Client: The target is a SET domain-containing protein from Candidatus Kentron sp. LFY, possibly just one domain: MLPKTRIKIHTKPGIGKAVFAIVEVHTREKVIESRPIKTVPCPNRYSLELNGNHIIIDEPGMLVNHSCDPNCVIVPNAYGAFDFIACRKIQKDEEITFDYESNESEITAFSNCYCGAKNCRKTMNKNR

The starting minibinder is: QKLNFKEEIKFPLDLAKKMKSSKKGKKEYVKYMKKYIEAVLGRKMSKKEEKEFQKLVKEWLKQ

Computed backbone of the complex, before any changes:
Amino acid sequence: MLPKTRIKIHTKPGIGKAVFAIVEVHTREKVIESRPIKTVPCPNRYSLELNGNHIIIDEPGMLVNHSCDPNCVIVPNAYGAFDFIACRKIQKDEEITFDYESNESEITAFSNCYCGAKNCRKTMNKNR
Amino acid sequence: QKLNFKEEIKFPLDLAKKMKSSKKGKKEYVKYMKKYIEAVLGRKMSKKEEKEFQKLVKEWLKQ
């Protein structure tokens, strides 16, 4: 039997690709197990910080969108990337999200949802 | 009404036991433990809960 996925990818008109649950997921269940595809020298909008490095993870994890009230958290895994773990019950067809602020300072600066104008937002103090 | 702090802290501690980590890696993982707990609680930890969390982390780091 082929491994079953718990998610699907859809393109949202005007938004881009997003990841959705295809079955009900319970708290603490792993939704995505990602692998690193490369290390980058400087953080960018797609990178995640892990152990002092900046990495790009594979799909579908790469496509998971941000929410200030997410249904998943990320935790480091044995492959040098992150597992996406449900932090509450996720309904069938609900979008999978995590809080980008949970990972690094550059993502914290983006918490104000200014996704193109980063100057002032990069200087927001994350350690208030 | 929300999930119990003492039960929810067990899950990230169990994951931490599986990590082969340097001192820096353990410190990094503590950040994710805290984020998980606060996500499940739906709020920040109280001052009392934070003290208990740090105590358990210290005990974990000794093992």

Where is the site?

Consultant: It spans the target's strand residues V73 to N77, F82, D83 and I85, bordered by R28, E49 to N51, A78, C87 and S102 to E106. All structures and binding outcomes here are predictions, with no measured affinities behind them. Each variant is compared with the reference, the best design so far. Initially that is the starting binder, which has no reliable placement on the target.

Client: What about the binder swaps E8K and E28D?

Consultant: Neither glutamate has a known partner. The pair is predicted to impair binding, and with the binder still unplaced, contacts cannot say why.

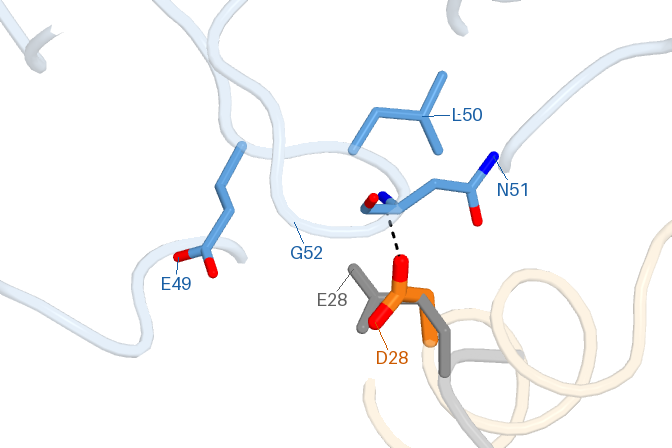
E28D near target E49, L50 and N51, with the old side chain gray, the new orange and target residues blue. Only one of the repeated predictions is pictured each time, with dashes for its possible hydrogen bonds; a bond that most other predictions lack is treated as absent in the text.

Client: And E8D, L15R and M19Q?

Consultant: These lie in helix 1, again without established contacts. The modelled interaction gets weaker, and no trustworthy pose emerges.

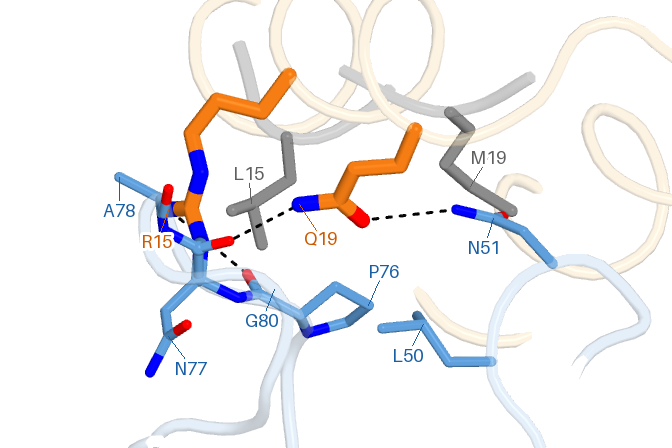
L15R and M19Q near target N51, P76 and A78, with the old binder overlaid on the new pose.

Client: K24N, Y32M and Y36D, in helix 2?

Consultant: Replacing these unplaced residues is computed to be unfavorable. Losing both aromatic rings may cost packing surface, but the pose remains uncertain.

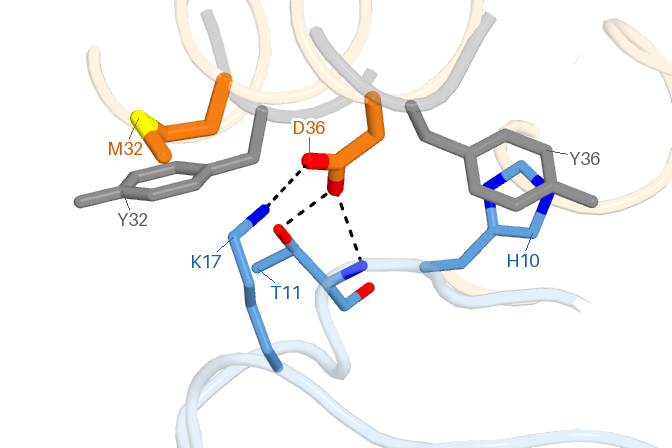
Y32M and Y36D near target H10, T11 and K17, with the old binder overlaid on the new pose.

Client: Y29L, Y32K and K35L?

Consultant: These helix 2 residues also lack defined partners. The swaps are predicted to impair binding, with no dependable contacts to explain it. The starting design remains the reference.

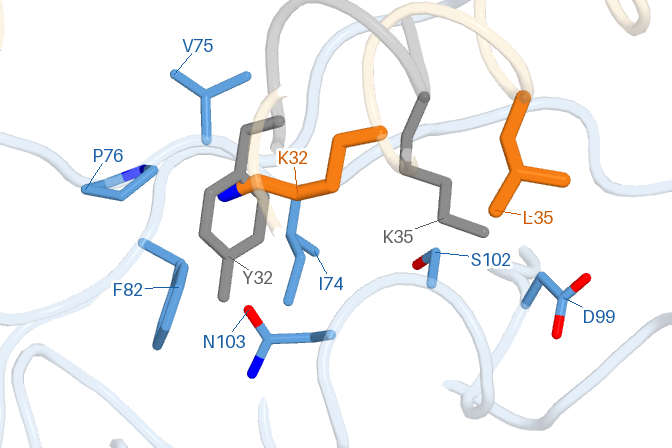
Y32K and K35L near target V75, P76, F82 and S102.

Client: L15R, G25E and Y36F?

Consultant: None of the old residues has a settled contact. The modelled interaction gets stronger, and this becomes the reference. The binder now docks: R15 lies against target V75 and D83, forming a salt bridge with D83 and a hydrogen bond to P76's backbone. E25 grazes target N51, while F36 rests on target R28, V73, I85 and C87. Phenylalanine plausibly suits that largely nonpolar patch, though the swaps share the credit.

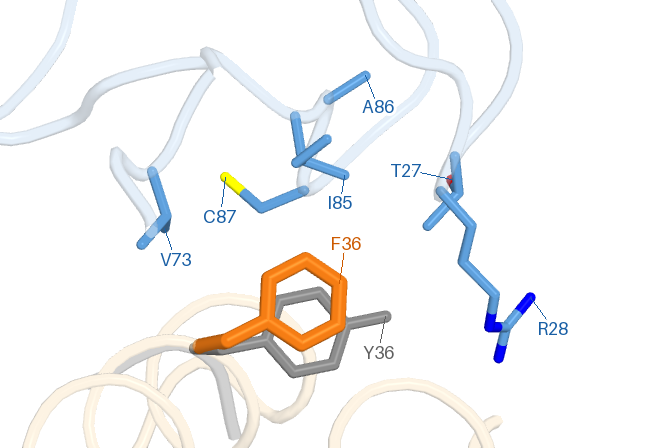
Y36F among target R28, V73, I85 and C87.

Client: P12I with M33A?

Consultant: Neither residue, in helices 1 and 2 respectively, keeps steady contact with the target. The pair is predicted to improve binding greatly and is carried forward. I12 just brushes target V75, A33 has no lasting contact, and binder M19 gains target A78. That seems little for such a gain. Removing proline may regularize helix 1, but neither swap is isolated.

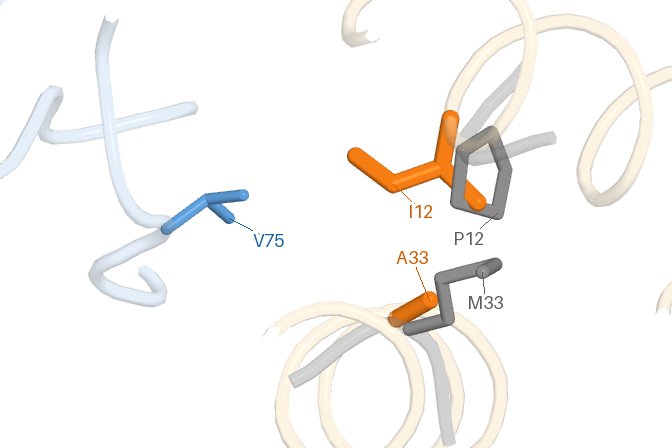
P12I and M33A, with target V75.

Client: E8K, R15E and Y29L?

Consultant: Binder E8 forms a salt bridge with target R28, R15 forms one with D83, and Y29 leans on P76. The modelled interaction gets much weaker, and the pose becomes unreliable. Both charge reversals would turn attraction into repulsion, a likely cause, though Y29L may contribute.

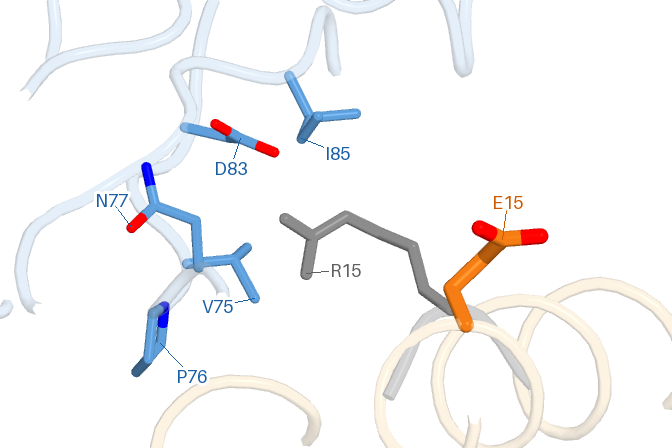
R15E near target V75, P76 and D83, with the variant overlaid on the earlier pose.

Client: K2N, E8D and M19Q?

Consultant: Binder K2 has no regular partner, E8 pairs with target R28, and M19 covers target P76, N77 and A78. The combination is computed to be strongly unfavorable. D8 keeps the salt bridge, but Q19 reaches only A78, and binder F11, R15 and E28 lose some packing. A polar amide may be poorly suited to methionine's place.

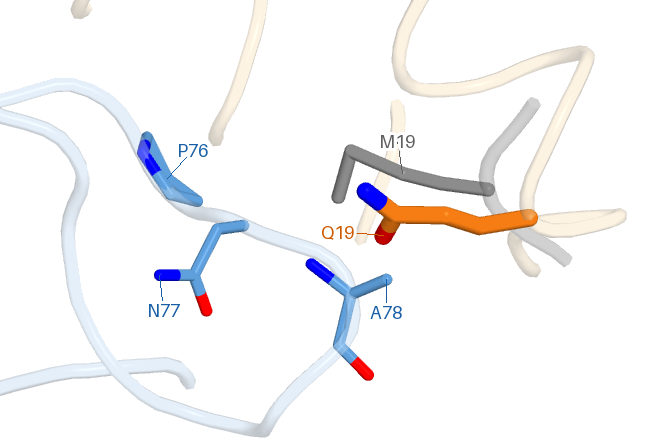
M19Q beside target P76, N77 and A78.

Client: E8D, R15L and M19L?

Consultant: The originals engage target R28, the V75/P76/D83 patch and P76 to A78, respectively. Predicted binding is essentially unchanged, so the reference stays. D8 holds R28, L15 moves onto target I85, and L19 retains N77 and A78, although binder E28 loses target N51. Nonpolar packing may compensate for the missing D83 salt bridge.

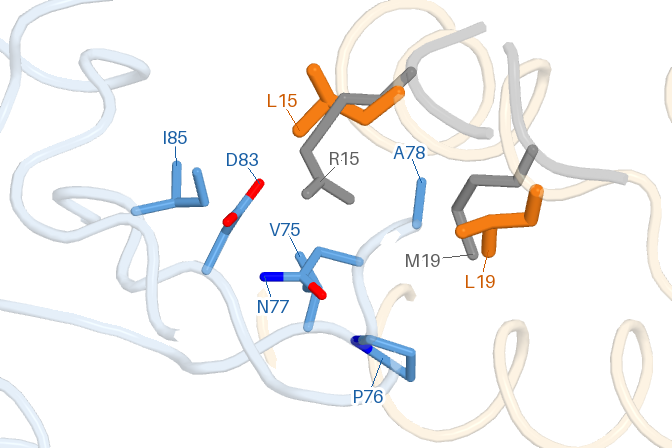
R15L and M19L near target N77, A78, D83 and I85.

Client: R15L with V40L?

Consultant: R15 has those same partners, and V40, in helix 2, touches target C87. The modelled interaction holds level, and neither swap is kept. L15 again finds target I85, and L40 stays on C87. Arginine appears replaceable here.

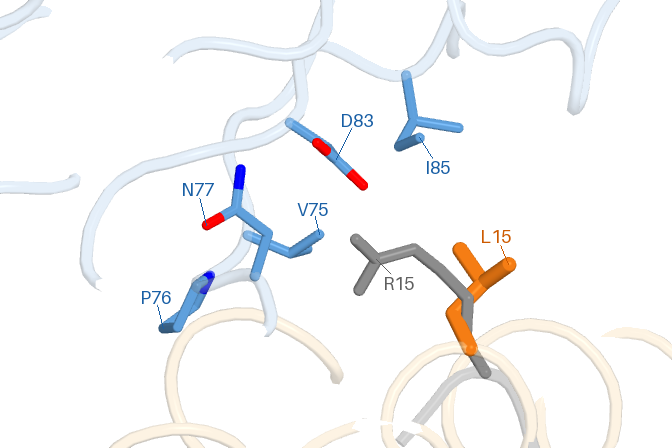
R15L near target V75, D83 and I85.

Client: E7W, R15S and Y32W?

Consultant: Binder E7 skims target R28, and R15 pairs with D83. Y32 nestles against target I74, V75, P76 and F82, hydrogen bonding to N103 and E49's backbone. These swaps are predicted to impair binding severely, leaving no credible pose. Tryptophan probably cannot reproduce tyrosine's fit and hydroxyl bonds, while serine offers neither arginine's charge nor leucine's packing. The blame cannot be divided.

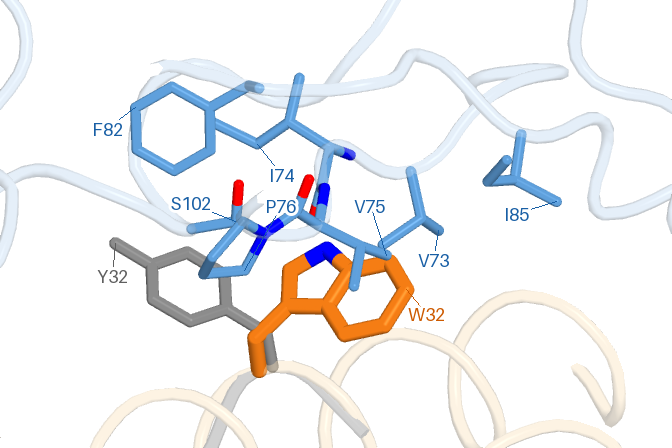
Y32W near target I74, V75, P76 and F82, with the variant overlaid on the earlier pose.

Client: E7R, E8N and M19Y?

Consultant: Both glutamates meet target R28, and M19 spans P76 to A78. The computed effect is about neutral, so the reference stands. R7 brings a like charge near R28, but N8 hydrogen bonds to it. Binder Y32 loses target I74. Y19 touches only A78, as Q19 does, suggesting that nonpolar bulk matters more there than reaching every neighbor.

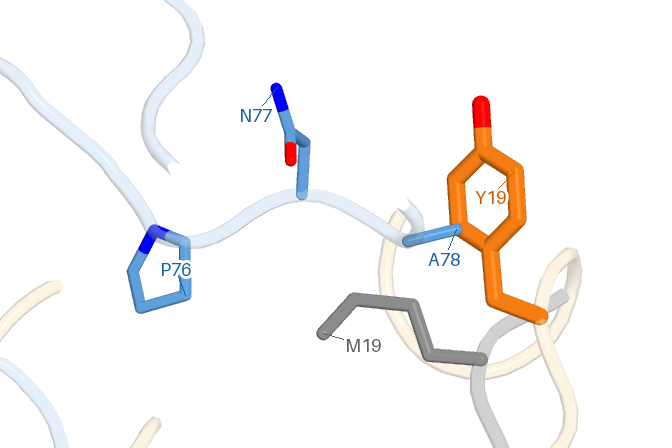
M19Y beside target P76, N77 and A78.

Client: E8D, M19L and Y29F?

Consultant: E8 pairs with target R28, while M19 and Y29 share target P76, with M19 extending to A78. This is computed to be unfavorable. D8 and L19 behave as before, and F29 adds target V75. However, binder R15 shifts toward target I85 and the like-charged K30, losing its V75 and D83 packing and its P76 hydrogen bond. Y29F is a suspect, although D8 and L19 were earlier tolerated alongside leucine at 15, not arginine.

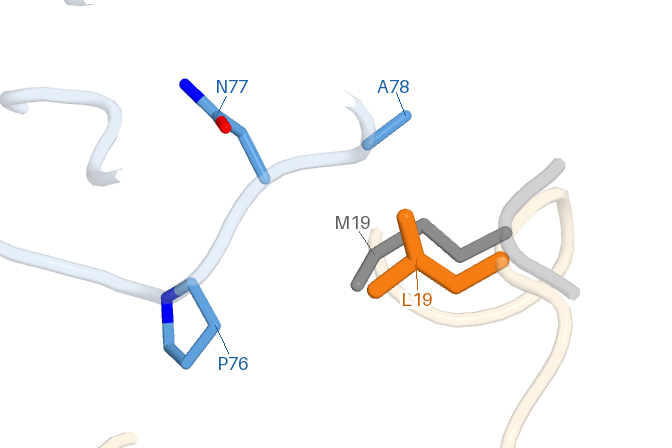
M19L beside target P76, N77 and A78.

Client: E8D, K10L and S21L?

Consultant: E8 pairs with target R28; K10 in helix 1 and S21 in the loop have no persistent contacts. The swaps are predicted to improve binding, making this the reference. D8 preserves the bridge, neither leucine engages the target, and binder R15 picks up target I85 as F11 releases it. These contacts do not explain the gain.

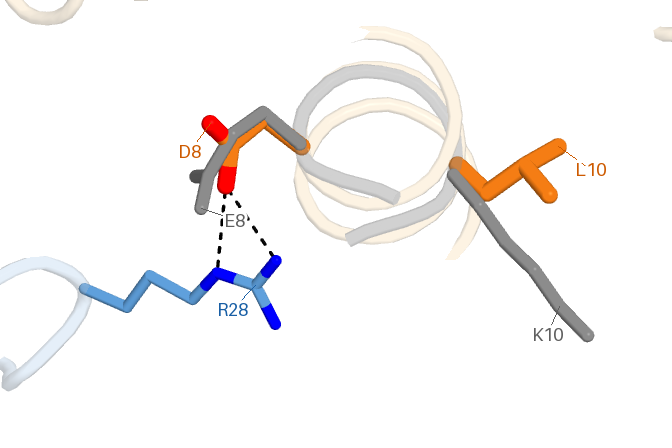
E8D and K10L, with target R28.

Client: M19K and V40M?

Consultant: M19 rests on target P76 to A78, and V40 on C87. The modelled interaction gets far weaker. M40 adds target T27, but K19 loses steady contact, and binder R15 again slips toward target K30. As with glutamine, a polar side chain at 19 is the likelier culprit.

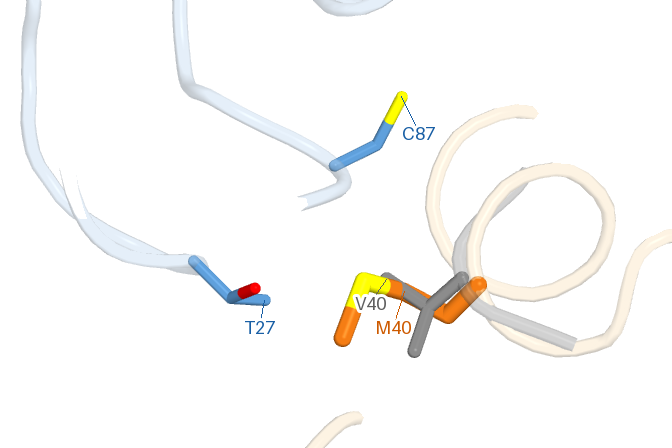
V40M beside target T27 and C87.

Client: E25H and K35R?

Consultant: In helix 2, E25 touches target N51. K35 lies against target S102, hydrogen bonds to its backbone and forms a salt bridge with E106. Predicted binding scarcely changes, so neither swap is retained. H25 keeps N51, and R35 keeps S102 without the bridge. Binder E28 and Y32 lose target L50 and I74, respectively. The E106 pairing seems dispensable.

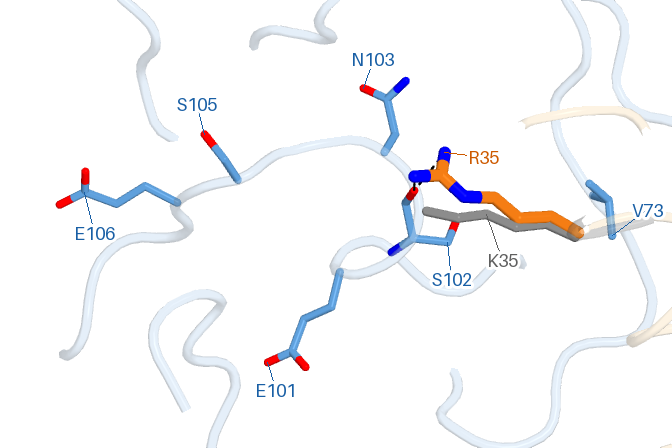
K35R near target S102, N103 and E106.

Client: Which design is best overall?

Consultant: The one combining E8D, K10L, P12I, L15R, S21L, G25E, M33A and Y36F. It has a confident pose and is predicted to bind far better than the start: QKLNFKEDILFILDRAKKMKLSKKEKKEYVKYAKKFIEAVLGRKMSKKEEKEFQKLVKEWLKQ

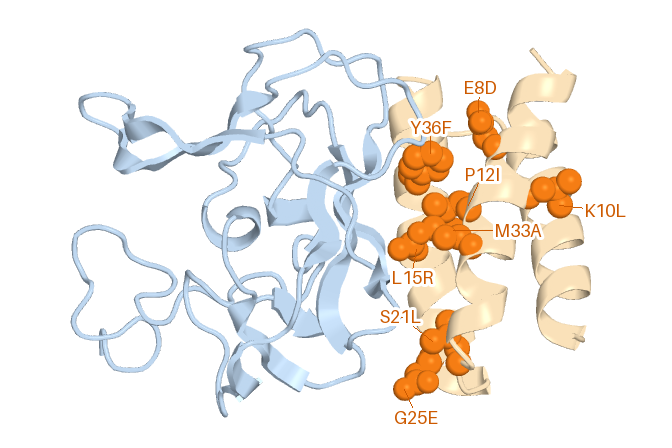
The final complex, target pale blue and binder pale orange, with side chains changed from the start as orange spheres.

Client: What does this target want from a binder?

Consultant: The predictions favor a nonpolar center with complementary polar edges. On helix 2, they favor tyrosine at 32 for packing and hydrogen bonds, tyrosine at 29 over target V75 and P76, phenylalanine at 36 on V73 and I85, and valine or leucine at 40 beside C87. Binder E28 and K35 add hydrogen bonds at the rim.

On helix 1, they favor an acid or asparagine at 8 facing target R28, isoleucine rather than proline at 12, arginine or leucine at 15, and methionine, leucine or tyrosine at 19 beside target A78. They argue against reversing the charges at 8 and 15, serine at 15, glutamine or lysine at 19, and replacing Y29 or Y32, though each of these warnings rests on combined swaps.